User: A methionine stands out among the helices of the binding site on this target, an Hpt domain-containing protein from Edaphobacter.

Target sequence: MDQASTPDPAIHSFLQEIWQRHLPSTRARLDLLEDAIRTMLNGNLAEAMRAEAQSAAHKLSGNLGMFGYIEAGEAASEIEHIFKQPTPEKLPHLVSFMQQLRSLLAPHL

Starting minibinder, 79 residues: SNYEYYLVLKIMEGPPREIAVADGPYESLKELFRKAVELKKQGYKEIDIEVKPRPGASDPDAKEILEELAEKILKYLKQ

This is the structural model for those sequences.
């Protein structure tokens, strides 16, 4: 067990406070991604909604890494990549990355 | 990261003139924080933090989060 490399307690505390303050926007972005995926499952994804989903995934990817949620940030980056050019064949991968993102973040929401 | 961070130090060049000197860039606010603590121990009393985007970086939400973190660091340093 390697506890000697624990981050500075002060900066970790500051990041947790900021994370809590930004939870509503984080939840909204996750909901937007799920809505976009649901729309694709049921039909076509309008360009406006595709662009919003791509933007939400981009912001999640950058923000999650800053809070130390590295794997979740990577899943969000893969979701962003798919929303750049979504196709029906990518939909199973998109669903899988979304499930991974939700699972990784669940203890922190 | 798409951001660079600077410590901004206010120095008297010759009274009454005061100038700001930037120390950086730092790619991590954690490393910047450690340096700021060191400078406080050396007697620097007026330290500020500047968060700058790298060319091509544009994410207002990320910048806001980083500025909130910088503000908390600065309040800590004034204790």
């Amino acid at each position: 067990m390697d506890q000697a490399s624990t981050p500075d307690p002060a900066i970790h505390s500051f990041l947790q406070e900021i994370w809590q303050r930004h939870l509503p926007s984080t939840r909204a972005r996750l909901d937007l991604l799920e809505d976009a995926i649901r729309t694709m499952l049921n039909g076509n994804l309008a360009e406006a909604m595709r662009a919003e989903a791509q933007s939400a995934a981009h912001k999640l990817s950058g923000n999650l890494g800053m809070f130390g949620y590295i794997e979740a940030g990577e899943a969000a980056s893969e979701i962003e990549h798919i929303f750049k050019q979504p196709t029906p064949e990518k939909l199973p991968h998109l669903v899988s990355f979304m499930q991974q993102l939700r699972s990784l973040l669940a203890p922190h929401l | 990261s798409n951001y660079e961070y600077y410590l901004v130090l206010k120095i008297m060049e010759g009274p009454p003139r005061e100038i700001a000197v930037a120390d950086g860039p730092y790619e991590s606010l954690k490393e910047l924080f450690r340096k700021a603590v060191e400078l406080k121990k050396q007697g620097y009393k007026e330290i500020d933090i500047e968060v700058k985007p790298r060319p091509g970086a544009s994410d207002p939400d990320a910048k806001e989060i980083l500025e909130e973190l910088a503000e908390k660091i600065l309040k800590y340093l004034k204790q």

How do the two meet?

Expert: Every complex here is a computed model, and every outcome is predicted from it rather than measured. That methionine, target Met66, lies against Ile65 and Leu66 of the binder's second helix. Further along, binder Leu69, Lys72, Ile73 and Tyr76 gather around target Phe14. Each trial is compared with the parent, the best design so far.

User: What happens with D59G in a binder loop and L69Y in the second helix?

Expert: Predicted affinity decreases sharply. In the parent, Leu69 rests on target Phe14, Leu15 and Ile18, while Asp59 grazes target His58 and Lys59. The variant cannot be placed reliably. A bulkier ring or a looser loop might be responsible, but the trial does not separate them.

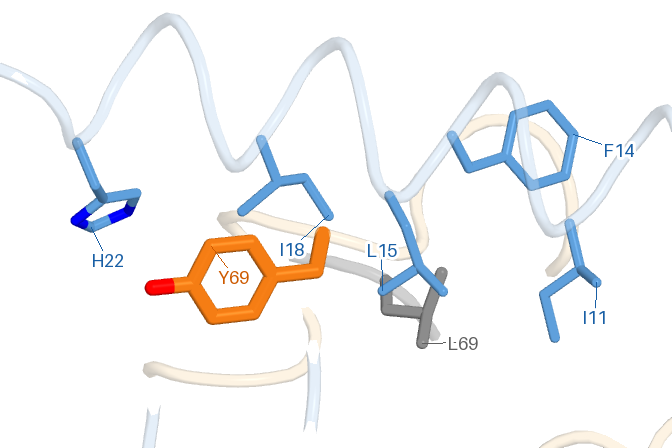
L69Y, laid onto the parent's pose, with the old side chain gray, the new one orange and target residues, including Phe14, Leu15 and Ile18, blue. Throughout, dashed lines are the polar contacts of just the one model drawn; the description keeps to bonds found in a majority of the models.

User: And L74K, in the second helix?

Expert: It is predicted to be deleterious. Neither side chain keeps contact with the target, although binder Lys72 stops packing against target Glu17. The effect is presumably indirect.

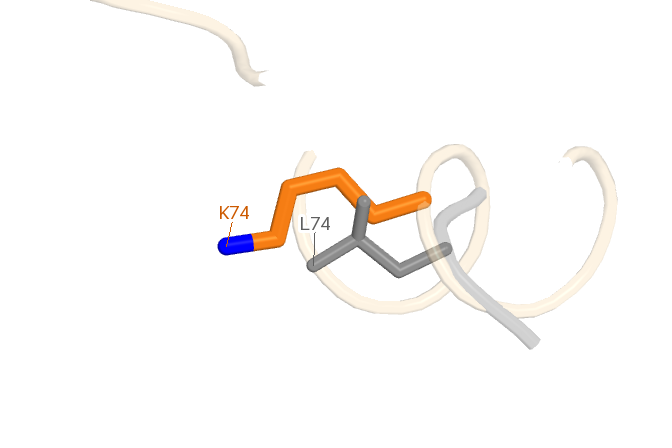
L74K, with no target residue near enough to draw.

User: What about K72R, on the same helix?

Expert: This is expected to be a much weaker binder. Lys72 lies along target Phe14 and Ile18 and forms a salt bridge with Glu17, close to target Arg21. With arginine, no dependable pose emerges. The charge is unchanged, so perhaps the broader guanidinium group fits poorly beside another arginine.

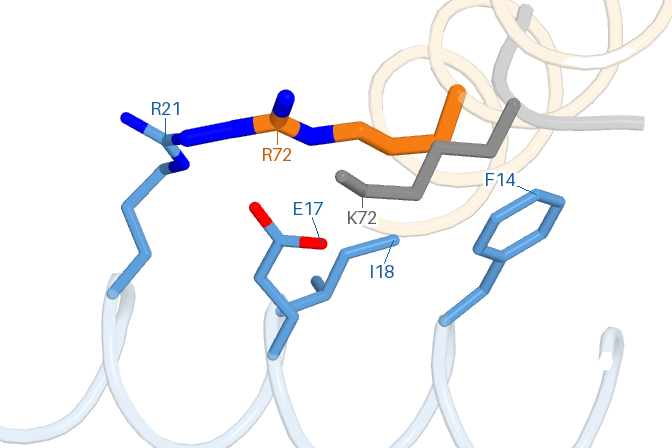
K72R with target Phe14, Glu17, Ile18 and Arg21.

User: How does E64R, also in the second helix, fare?

Expert: Predicted affinity decreases steeply. Binder Glu64 only brushes target His22, yet the variant has no well-defined placement. Reversing the charge may set up repulsion with this basic part of the target, which includes Arg21 and Arg29.

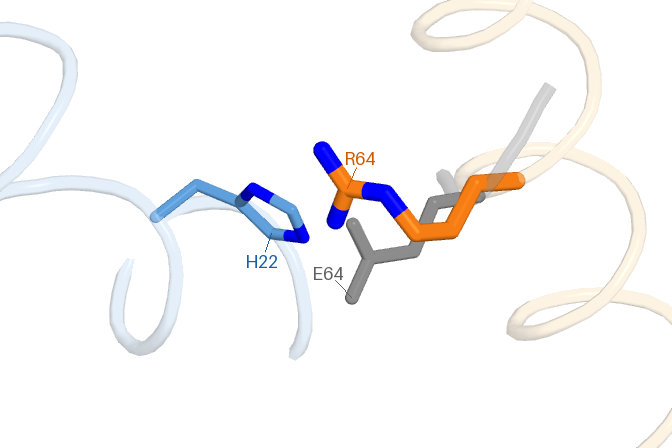
E64R beside target His22.

User: What does E31K do in the first helix?

Expert: It is predicted to be beneficial, and this variant becomes the parent. Neither glutamate nor lysine touches the target consistently, so the contacts do not explain the gain.

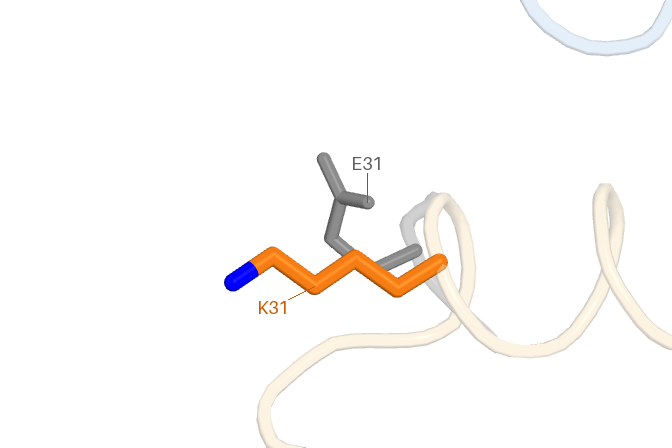
E31K, with no target residue within drawing range.

User: What about K30Y with R34Y, on that helix?

Expert: The pair is predicted to be strongly deleterious. Binder Lys30 lies against target Asp8, while binder Arg34 touches Pro7 and forms a salt bridge with Asp8. Tyr30 instead meets target Pro7, Ile11 and Leu15, and Tyr34 rests on Asp8 with no charge to offer. Binder Phe33 also loses target Pro7 and Phe14. The new packing apparently cannot make up for these losses.

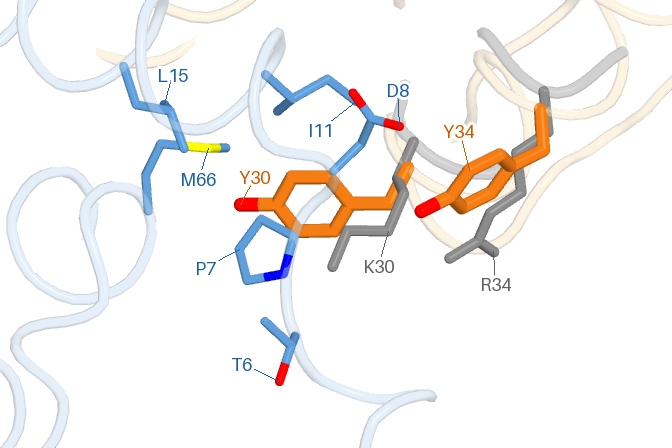
K30Y and R34Y with target Pro7, Asp8, Ile11 and Leu15.

User: And G24A in a loop, with P53G in the third strand?

Expert: Predicted affinity increases greatly, and both replacements join E31K in the parent. Gly24 has no lasting contact, whereas the methyl group of Ala24 reaches target Met66. Binder Tyr26 gains a hydrogen bond to target His12 and packing with Leu15, and binder Glu4 bonds to target His58, though a few second-helix contacts lapse. Position 53 makes no steady contact either way. Covering the methionine is a plausible benefit, but neither replacement is tested alone.

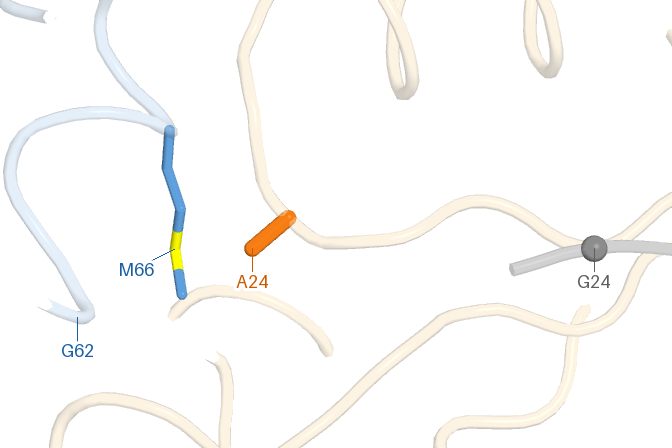
G24A near target Gly62 and Met66, with the old binder laid onto the new pose.

User: What follows from L29V in the first helix plus D59Y?

Expert: A far weaker binder is expected. Leu29 reaches target Met66, while the shorter valine merely skims Ile11. In this parent, binder Asp59 has a salt bridge to target Arg29 and a hydrogen bond to Asn63; tyrosine trades both for packing against target His58 and Gly62. Binder Ala24 also leaves Met66. Either replacement could account for the loss.

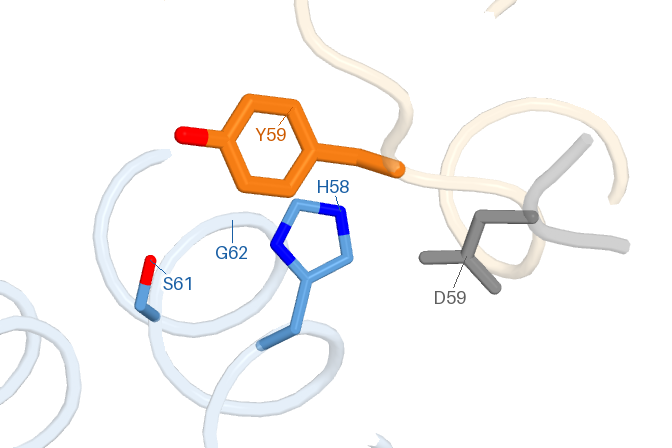
D59Y with target His58, Ser61 and Gly62, the old binder overlaid on the new pose.

User: How about N2R, near the binder's amino terminus, with D61A in the second helix?

Expert: They are predicted to be neutral, so the parent stays. Asn2 makes only glancing contacts, whereas Arg2 lies on target Ser61 and Gly62 and bonds to the backbone of Gly73. Ala61 gives up the aspartate's hydrogen bond to target Ser25 and salt bridge to Arg29. Gain and loss may cancel, or both may matter little.

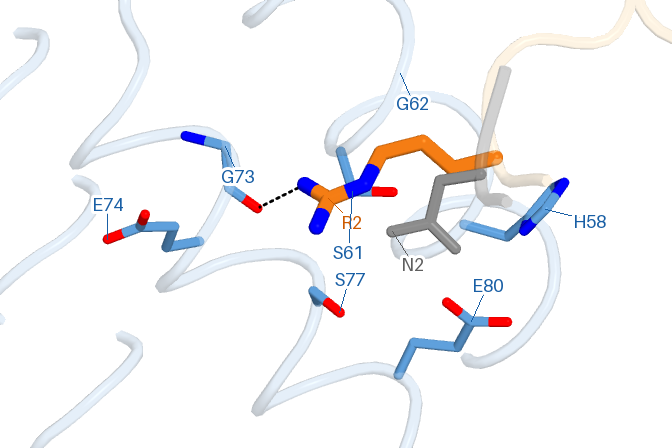
N2R with target residues including Ser61, Gly62 and Gly73.

User: What does K30R do?

Expert: Predicted affinity is about the same, and the replacement is not kept. Binder Lys30 touches target Ile11 and pairs with Asp8, while arginine hardly reaches either. That particular salt bridge seems dispensable.

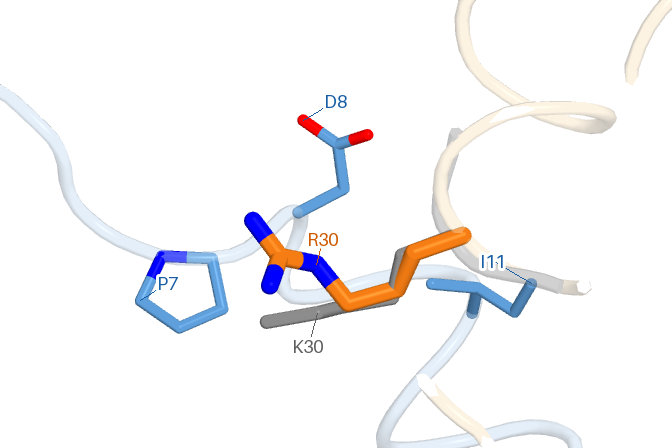
K30R with target Pro7, Asp8 and Ile11.

User: And the loop replacement P25A together with L69Y?

Expert: This variant is expected to bind about as well as the parent, which is retained. Proline and alanine both just graze target Gly65. Tyr69 keeps target Leu15 and Ile18 but loses the leucine's contacts with Ile11 and Phe14. Tyrosine is thus tolerated here, which casts suspicion on D59G in the first trial, although the parent differs too.

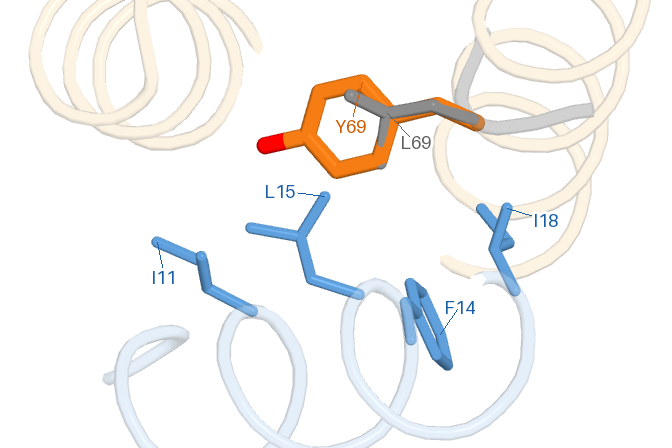
L69Y among target Ile11, Phe14, Leu15 and Ile18.

User: What about A62R and L66V in the second helix?

Expert: Predicted affinity decreases. Position 62 stays on the fringe of the interface, near target Asn63. Valine largely loses the hold that Leu66 has on target Met66, and binder Ala24 loses it too, though binder Leu69 picks up a contact there. Poorer coverage of the methionine is a likely cause, but the arginine may contribute.

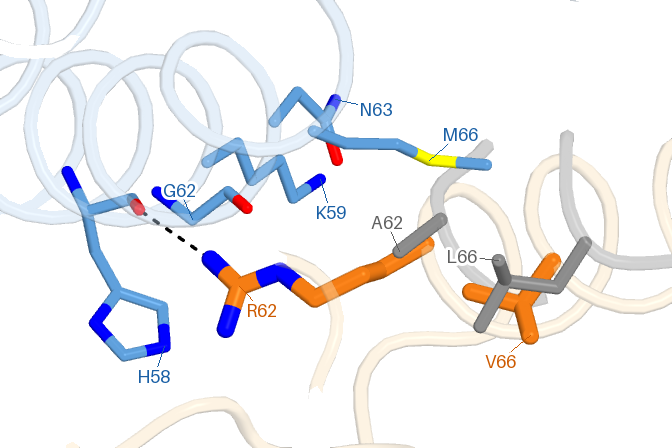
A62R and L66V near target Gly62, Asn63 and Met66.

User: How does P25S do with L74K?

Expert: The combination is predicted to be neutral and is not carried forward. Ser25, like proline, only skims the target around Gly65, and position 74 again has no stable partner. The earlier penalty for L74K does not recur, for reasons the contacts leave unclear.

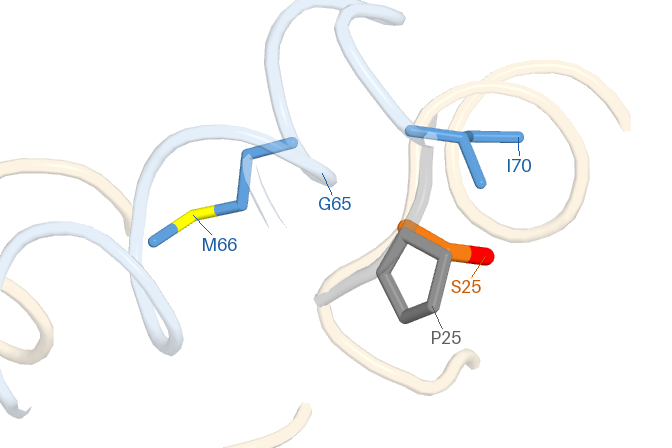
P25S with target Gly65, Met66 and Ile70.

User: What happens with D59S?

Expert: Predicted affinity holds about level, and the parent keeps aspartate. Serine loses the salt bridge to target Arg29 but preserves packing with target Lys59 and the hydrogen bond to Asn63, which binder Asp61 now also bonds. A small polar side chain appears sufficient.

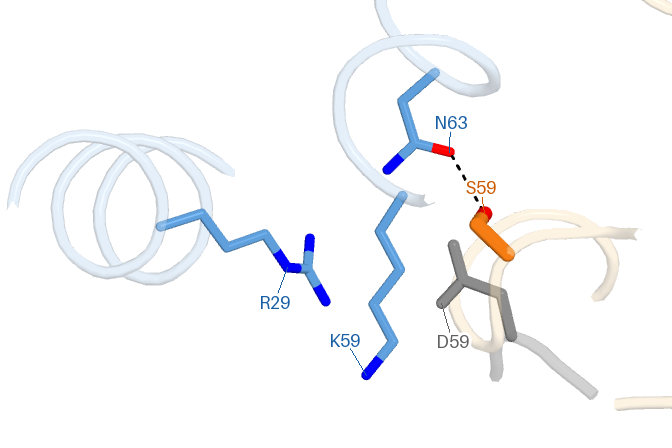
D59S with target Arg29, Lys59 and Asn63.

User: And D59M with I65N in the second helix?

Expert: These are predicted to be highly deleterious. Binder Ile65 normally nestles among target Ile18, His22, Asn63, Met66 and Phe67, and the variant yields no trustworthy pose. Polar asparagine probably suits that largely hydrophobic pocket poorly, while methionine cannot reproduce the polar contacts of binder Asp59. Their shares of the loss are unknown.

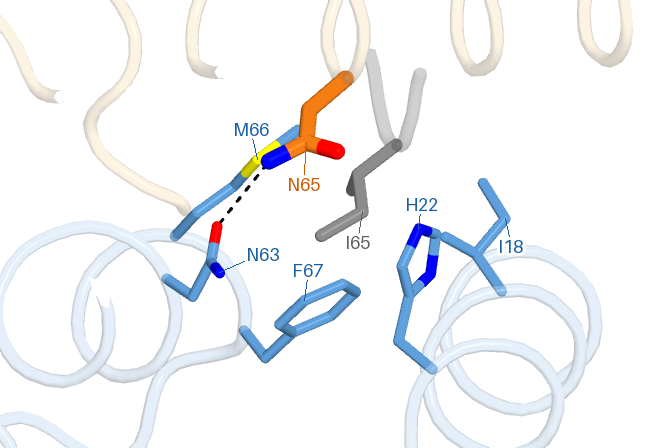
I65N with target Ile18, His22, Asn63, Met66 and Phe67.

User: What does N2Q change?

Expert: It is predicted to be neutral, leaving the parent in place. Asn2 brushes the target around His58 and Ser61, and glutamine makes no persistent contact, suggesting that this position contributes little.

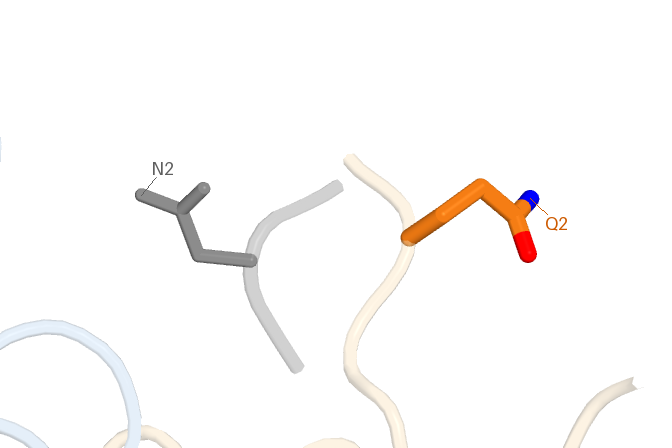
N2Q, with the old binder laid onto the new pose and no target residue close enough to show.

User: What about N2K with K72L?

Expert: Predicted affinity is essentially unchanged, and neither is adopted. Lys2 finds no steady partner. Leu72 keeps the packing against target Phe14 and Ile18 without the salt bridge to Glu17, so the lysine's hydrocarbon stem may matter more than its charge.

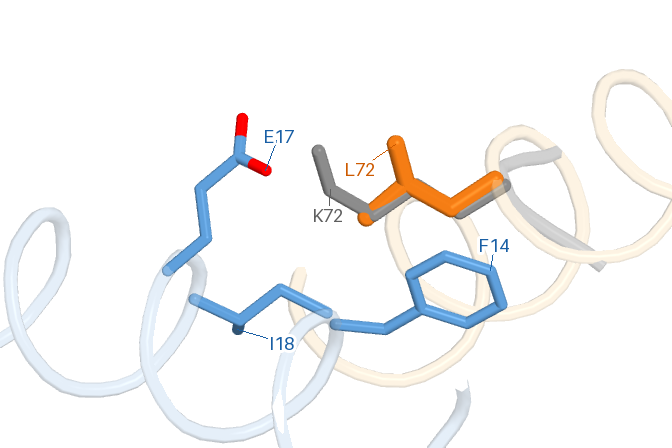
K72L with target Phe14, Glu17 and Ile18.

User: Which design comes out best overall?

Expert: The parent carrying G24A, E31K and P53G. It is expected to be a much stronger binder than the start, and its interface is modelled with confidence.

Its sequence: SNYEYYLVLKIMEGPPREIAVADAPYESLKKLFRKAVELKKQGYKEIDIEVKGRPGASDPDAKEILEELAEKILKYLKQ

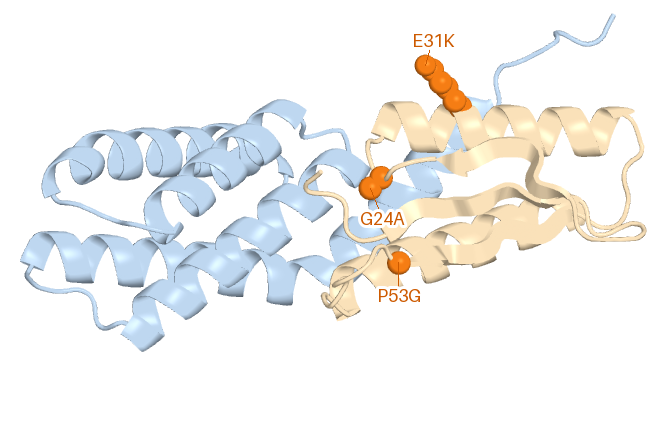
The final complex, with the target pale blue, the binder pale orange and the side chains that differ from the start as orange spheres.

User: So what does this target want from a binder?

Expert: The predictions favor hydrophobic cover for target Met66, supplied by binder Ala24, Tyr26, Leu29, Ile65 and Leu66. They also favor packing across target Ile11, Phe14, Leu15 and Ile18, supplied by binder Phe33, Leu69, Ile73, Tyr76 and the stem of Lys72. In the combinations tried, position 72 accepts leucine, and position 69 accepts tyrosine in one setting.

Around that core, the favored design matches charges. Binder Asp59 and Asp61 face target Arg29, binder Glu64 and Glu68 face target Arg21, and binder Lys30 and Arg34 face target Asp8. Several individual salt bridges appear expendable, but position 59 does best as a small hydrogen-bonding residue. Lysine is preferred to glutamate at 31, while positions 2 and 25 seem permissive.

The predictions disfavor arginine at 64 or 72. On the less certain evidence of paired replacements, they also argue against shortening Leu29 or Leu66, making Ile65 polar, placing tyrosines at both 30 and 34, and putting glycine or a bulky side chain at 59.